The target is a polymerase beta nucleotidyltransferase domain-containing protein from an unclassified Planctomycetota bacterium, and the sequence may cover just one domain. The site is a helical face with a neighbouring strand and loops, and the binder is a 119-residue nanobody.

Target sequence: MEKNNYLCNYDFSQYSQLIAVYLFGSRAAGKERPDTDIDIALIVDDDFSFIQNYDLPLVISSKLESITECKVDVVLFHKMDPLLQTEIRTKGKLIFVSDKEKLKKIFFKAGREFEDYLKLHKYYIRALKKRYIVHG

Starting nanobody: QVQLQESGGGLVQAGGSLRLSCAASGSVSSIKSMGWYRQAPGKLRELVAAIFSSGRIDYADSVKGRFTISRDNAKNTVYLQMNSLKAEDTAVYYCNAATLTGYIFRSYWGQGTQVTVSS

Here is the predicted structure of the unmutated complex.
Amino acid sequence: MEKNNYLCNYDFSQYSQLIAVYLFGSRAAGKERPDTDIDIALIVDDDFSFIQNYDLPLVISSKLESITECKVDVVLFHKMDPLLQTEIRTKGKLIFVSDKEKLKKIFFKAGREFEDYLKLHKYYIRALKKRYIVHG
Amino acid sequence: QVQLQESGGGLVQAGGSLRLSCAASGSVSSIKSMGWYRQAPGKLRELVAAIFSSGRIDYADSVKGRFTISRDNAKNTVYLQMNSLKAEDTAVYYCNAATLTGYIFRSYWGQGTQVTVSS
């Protein structure tokens, strides 16, 4: 079905706060069924006030559901954990971008945060592996 | 989980008025906006009016000055007062609620109520 086509044709440029929009999850991986939920990540400028401006994700959620007739989950990229952010950066499908230079800076910051996450995660996993190998 | 129940639709003469109501139940504390969309046969569902917890109100250009959205927070109910109705207002009107749970923004829809404006 052409639900991803509706997403690509939707005029995101009407929202001046948006830097980029990504499709993620099973639809970005090409594993969707016609009734599969649509997962959308919004990337906004660093000075975006989530508390004062959360109307934008609400508007986008309702409008996208009205045109796709699918359940649409909208998230802010900046509030996701580094693992999910990396899934979007590396495997997500870009469907809108307004400022490529700001997007690069946002992704560079997310990449640095992911490296810190991996260092802590690897330490924890390495400690667990030592325990299981010794006991195993 | 939010459930929405519309009422107030019906048949009305051009130039007449109707008032739609939509009551929300379920996880109502997560609701951050409520509003109305409409869908005529063969067309996509389009925004009519929305009211946000921030105080923002949006109207479609085609209804500004004729329609008024209002909210009763104690009842978790939104109303659409429709005045000076025209044939082009004929559609199924759907109540919409948009929610925030964690950091996931989602929408819920009622079953719709028919509004028919006769000339």

No measurements underlie what follows; structures and outcomes alike are computed. Numbering runs sequentially along each chain, without an antibody scheme. Every mutation is in the nanobody, and each design is built on and compared with the best design so far.

## Design 1

Problem: What does F52V do in CDR2?

Solution: It is predicted to be severely damaging. The binder's Phe52 packs against Asp55, Leu58 and Val59 on the target helix, and with valine no reliable complex emerges. The shorter side chain probably cannot cover this partly hydrophobic patch.

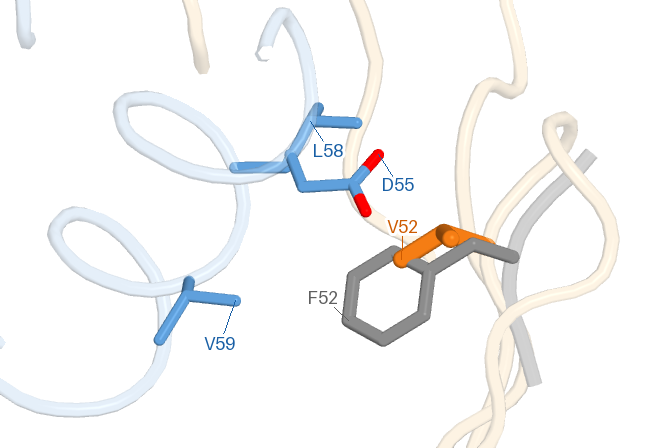
F52V beside target Asp55, Leu58 and Val59, with the old side chain gray, the new one orange and target residues blue. Dashes in these pictures mark polar contacts in a single prediction; only those that persist from model to model count as bonds in the text.

## Design 2

Problem: How does S54G, also in CDR2, fare?

Solution: The mutation is predicted to be damaging. The binder's Ser54 hydrogen-bonds to target Asp55, whereas glycine makes no lasting contact. Losing a hydroxyl suited to that carboxylate is the likely cost.

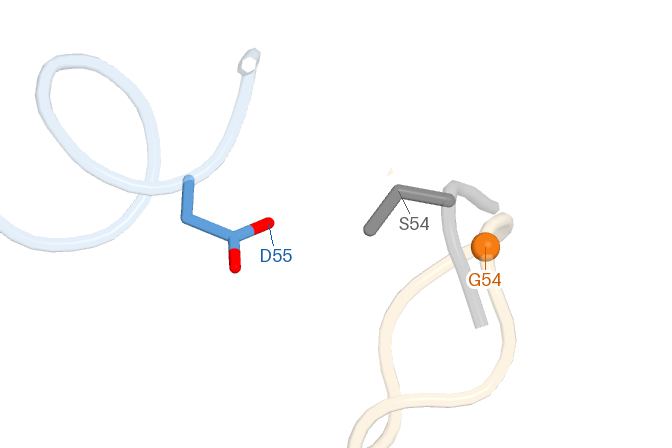
S54G beside target Asp55.

## Design 3

Problem: What follows from combining S54L, F105W and R106K?

Solution: The trio is predicted to be severely damaging, and the binding pose becomes uncertain. Leucine cannot reproduce Ser54's hydrogen bond to target Asp55. In CDR3, tryptophan may crowd Phe105's place among target Phe50, Tyr54, Pro57, Leu58 and Val74. Lysine keeps Arg106's charge but may pair differently with its salt-bridge partner, target Asp73. No single mutation can be blamed.

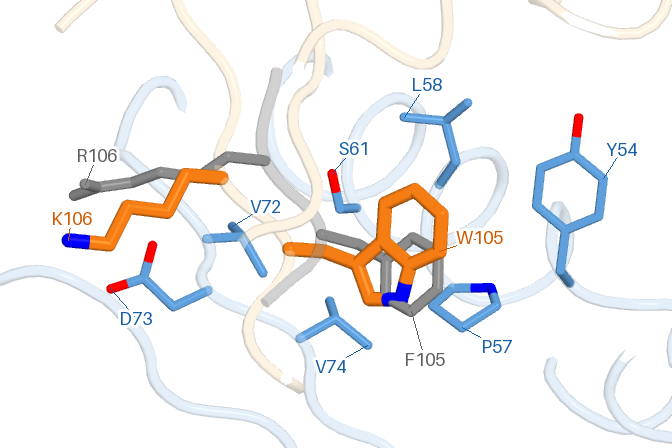
F105W and R106K near target Tyr54, Pro57, Leu58, Asp73 and Val74.

## Design 4

Problem: What is the effect of F52S?

Solution: Serine is predicted to be highly damaging here. Phe52's packing on target Asp55, Leu58 and Val59 gives way to an unsettled complex. Small polar serine fares like hydrophobic valine, suggesting that the ring's size and shape matter.

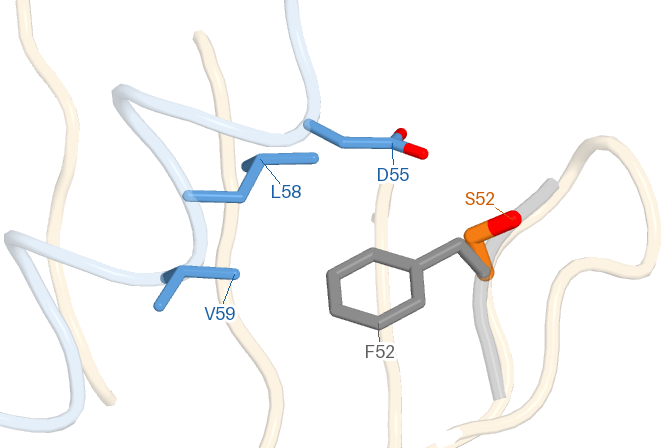
F52S, overlaid on the earlier pose, beside target Asp55, Leu58 and Val59.

## Design 5

Problem: How do S33A, S54D and T99W perform together?

Solution: This set is predicted to be severely damaging, with no trustworthy pose. Ser33 in CDR1 and Thr99 in CDR3 only graze target Leu58. Aspartate at 54 replaces a hydrogen-bond donor with a charge that could repel target Asp55, though the other mutations may contribute.

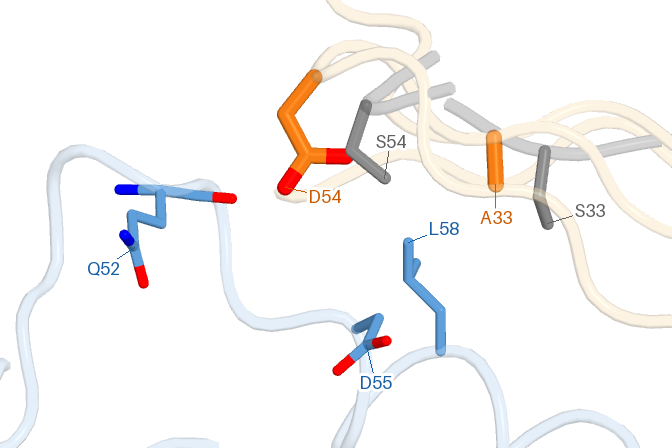
S54D and S33A near target Gln52, Asp55 and Leu58.

## Design 6

Problem: What does S33D do alone?

Solution: It is predicted to be very damaging. The binder's Ser33 merely brushes target Leu58, yet aspartate leaves the complex undefined. That light contact explains little; perhaps a negative charge is unwelcome beside hydrophobic Leu58 and near the target's acidic Asp55.

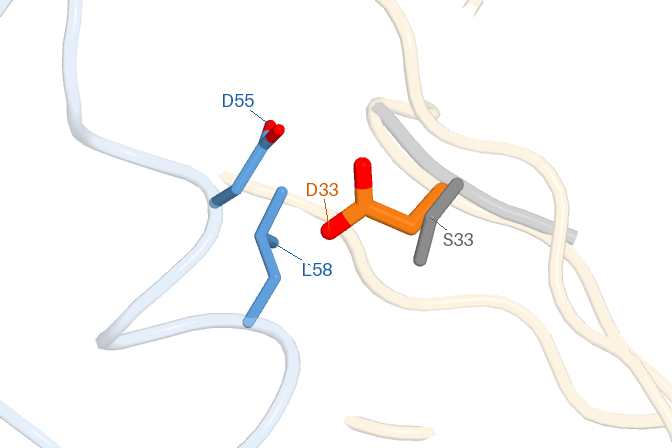
S33D, overlaid on the earlier pose, near target Asp55 and Leu58.

## Design 7

Problem: What happens with F52N, A98W and F105M?

Solution: Together they are predicted to be severely damaging, yielding no dependable pose. The design removes Phe52 and Phe105, both rings that pack on target Leu58, and puts a bulky tryptophan where Ala98 rests against that same leucine. Lost packing and crowding are both plausible causes.

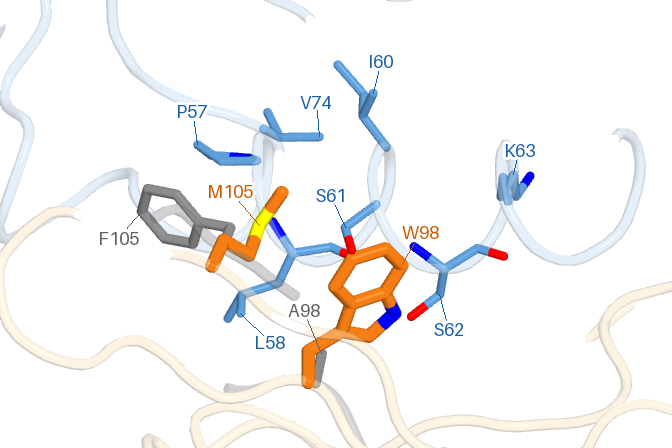
F105M and A98W, overlaid on the earlier pose, near target Pro57, Leu58, Ser61, Ser62 and Val74.

## Design 8

Problem: How does S107A in CDR3 compare?

Solution: Alanine is predicted to be advantageous. The binder's Ser107 hydrogen-bonds to target Ser61 and Ser62 and packs on Glu65, while Ala107 simply packs on Ser62 and Glu65. Burying a hydroxyl means stripping away its water, and those bonds may not repay the cost. S107A is carried forward.

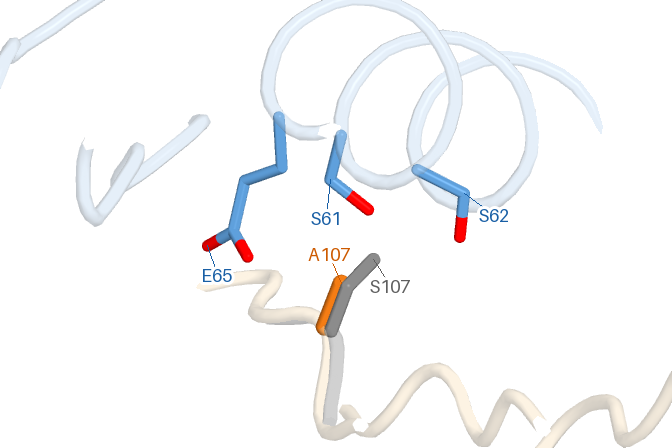
S107A beside target Ser61, Ser62 and Glu65.

## Design 9

Problem: What comes of T99F, I104V and F105I, all in CDR3?

Solution: The combination is predicted to be highly damaging, and no convincing pose remains. Thr99 skims target Leu58, and Ile104 packs on target Asp73. Phe105 now lies against target Tyr54, Pro57, Leu58, Val74 and Leu76, with a backbone hydrogen bond to Val74. Branched isoleucine may fit there poorly, but its effect is not isolated.

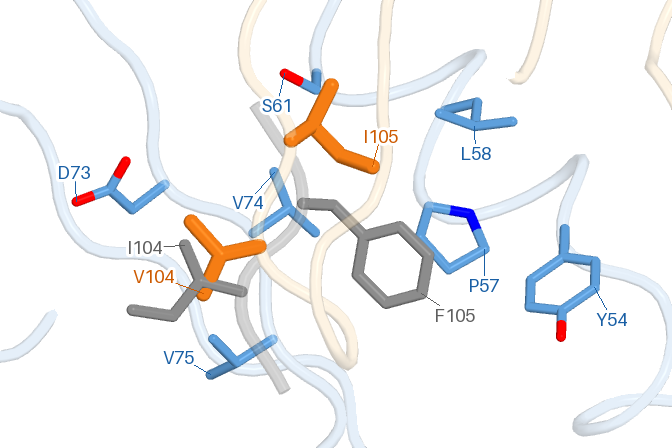
F105I and I104V near target Pro57, Leu58, Asp73 and Val74.

## Design 10

Problem: How does the nanobody respond to K32N, Y103L and R106Y?

Solution: These mutations are predicted to be severely damaging, leaving its placement unresolved. Beforehand, Lys32 packs on target Leu58, Tyr103 on target Val75 and Met80, and Arg106 forms a salt bridge with target Asp73. Uncharged tyrosine cannot make that bridge, one possible cause among several.

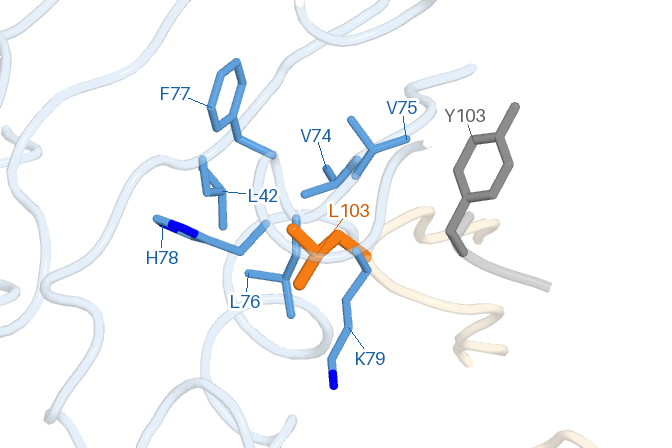
Y103L, overlaid on the earlier pose, near target Val74, Val75, Leu76 and Lys79.

## Design 11

Problem: What do F52W, L100I and I104L do together?

Solution: They are predicted to be very damaging, with no reliable complex. Leu100, which grazes target Tyr54, and Ile104, against target Asp73, change shape but not size. Tryptophan enlarges the ring that covers target Asp55, Leu58 and Val59. Position 52 may need phenylalanine's particular fit, though this design cannot establish that.

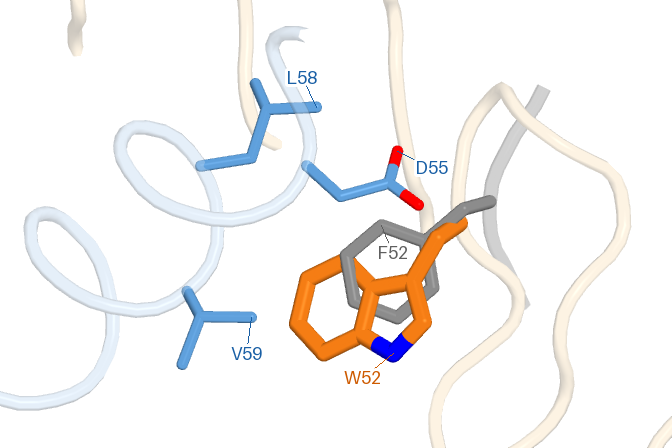
F52W, overlaid on the earlier pose, beside target Asp55, Leu58 and Val59.

## Design 12

Problem: What is the effect of K32R in CDR1?

Solution: The swap is predicted to be advantageous. Lysine and arginine both pack on target Leu58, so the contacts do not explain the gain. Arginine keeps the positive charge, and its broad, flat tip might cover the surface better. K32R joins S107A in the best design so far.

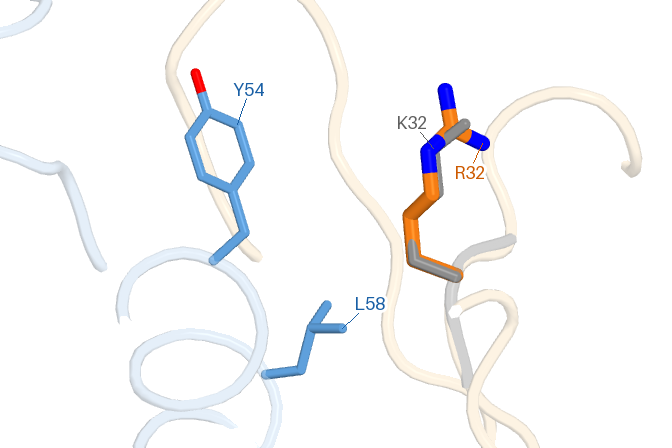
K32R beside target Tyr54 and Leu58.

## Design 13

Problem: How does I57L in CDR2 fare?

Solution: Leucine is predicted to be damaging. Neither side chain touches the target consistently, so the contacts offer no explanation. An indirect effect on the shape of CDR2 is possible.

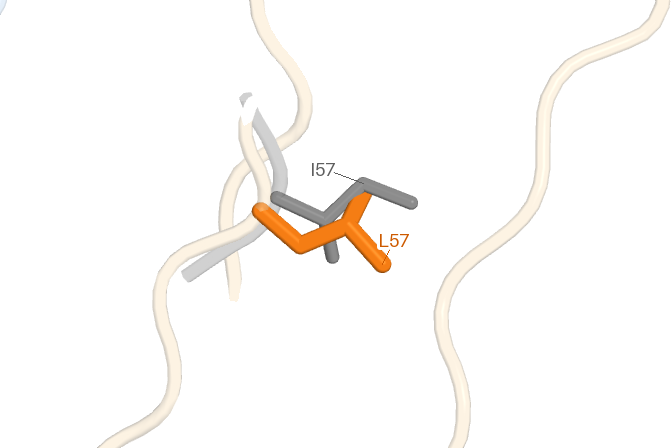
I57L, with no target residue close enough to be drawn.

## Design 14

Problem: What does F105L do alone?

Solution: It is predicted to be severely damaging. The binder's Phe105 packs on target Pro57, Leu58, Val74 and Leu76 and bonds to Val74 backbone to backbone; with leucine, the pose is uncertain. Hydrophobicity alone appears insufficient, and a flat ring may be needed between helix and strand.

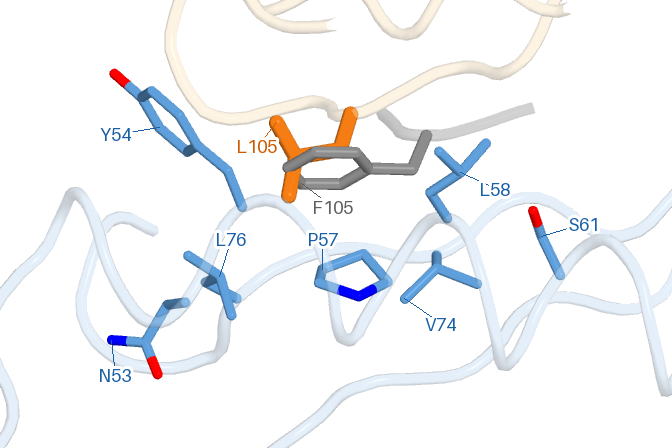
F105L among target Pro57, Leu58, Val74 and Leu76.

## Design 15

Problem: What follows from R56H, N96D and R106A?

Solution: The group is predicted to be highly damaging, with no settled pose. At this stage Arg56 and Arg106 form salt bridges with target Asp55 and Asp73, respectively, and Asn96 hydrogen-bonds to target Ser62. Removing positive charges while adding a negative one probably suits this acidic surface poorly, though the individual effects are unknown.

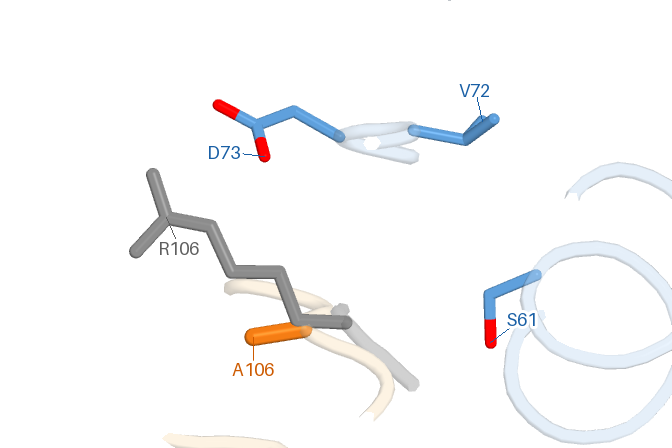
R106A, overlaid on the earlier pose, near target Ser61, Val72 and Asp73.

## Design 16

Problem: How do S29D, L100K and Y103E perform together?

Solution: The set is predicted to be advantageous. Position 29 in CDR1 has no lasting target contact before or after, and Lys100 gives up Leu100's packing on target Tyr54. Tyr103 lies against target Val75 and Leu84, whereas Glu103 packs on target Lys79 and Met80. Glutamate may complement that lysine's charge, but no salt bridge appears and no mutation can take sole credit. All three are carried forward.

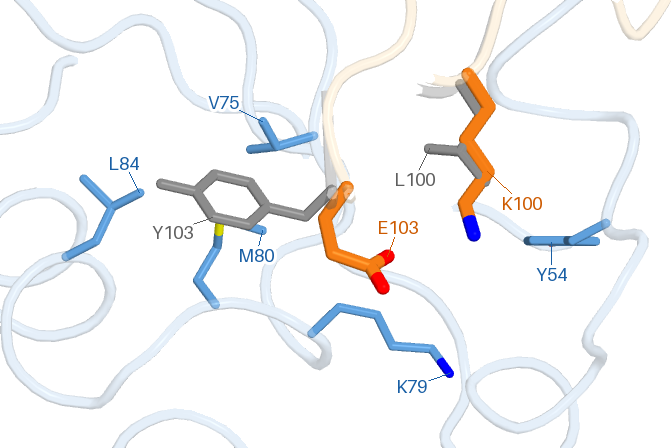
Y103E and L100K near target Tyr54, Val75, Lys79, Met80 and Leu84.

## Design 17

Problem: What happens with F105Y?

Solution: Tyrosine is predicted to be tolerated, with essentially no change. Like phenylalanine, it packs on target Pro57, Leu58 and Val74 and keeps the backbone hydrogen bond to Val74. The shared six-membered ring seems to do the work, while the hydroxyl gains no partner on the target. Phe105 stays.

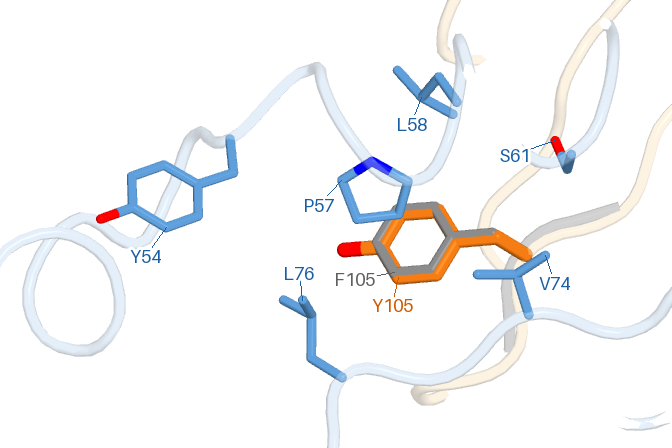
F105Y among target Pro57, Leu58 and Val74.

## Design 18

Problem: How does F105H compare?

Solution: Histidine is predicted to be damaging, though less so than leucine. It retains the packing on target Pro57, Leu58 and Val74 and the backbone bond, and adds a hydrogen bond to Val74's backbone. Its flat ring may preserve the pose while being too small and polar to match phenylalanine.

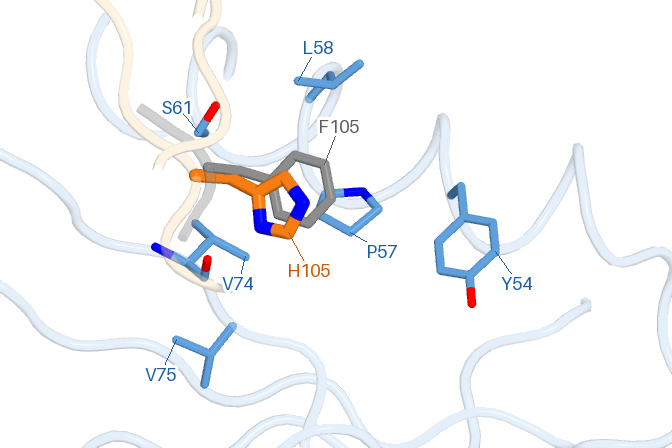
F105H among target Pro57, Leu58 and Val74.

## What the target wants

The best design overall is Design 16, carrying S29D, K32R, L100K, Y103E and S107A. It is predicted to be far better than the starting nanobody, and its interface is modelled with confidence.

Final sequence: QVQLQESGGGLVQAGGSLRLSCAASGSVDSIRSMGWYRQAPGKLRELVAAIFSSGRIDYADSVKGRFTISRDNAKNTVYLQMNSLKAEDTAVYYCNAATKTGEIFRAYWGQGTQVTVSS

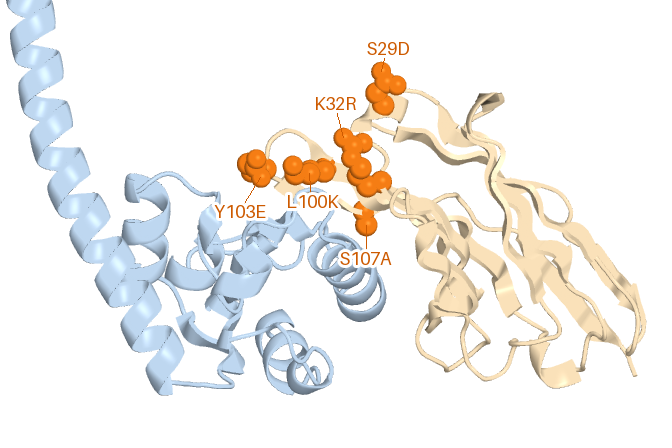
The whole final complex, with the target pale blue, the binder pale orange and side chains that differ from the start as orange spheres.

The predictions favor aromatic rings around target Leu58: phenylalanine at binder position 52, and phenylalanine or tyrosine at 105, whose backbone bonds to target Val74. Against that same leucine, they prefer arginine to lysine at 32, and Ala98 packs there too. On the target's acidic residues, they favor keeping Ser54 for Asp55 and Arg106 for Asp73, with Ile104 alongside, although Arg106 and Ile104 are changed only in combinations.

Further along the helix, alanine is preferred to serine at 107. The binder's Asn96 hydrogen-bonds to target Ser62, while framework residues Tyr37, Arg45 and Trp109 together cover target Ser62, Glu65 and Ser66; those framework positions are untested. Glu103 beside target Lys79 is favored only as part of a set with Asp29 and Lys100.

The predictions argue against small side chains at 52, leucine or histidine at 105, glycine at 54, aspartate at 33 and leucine at 57. At both 105 and 107, they suggest that a well-fitting nonpolar side chain can be worth more than added hydrogen bonding.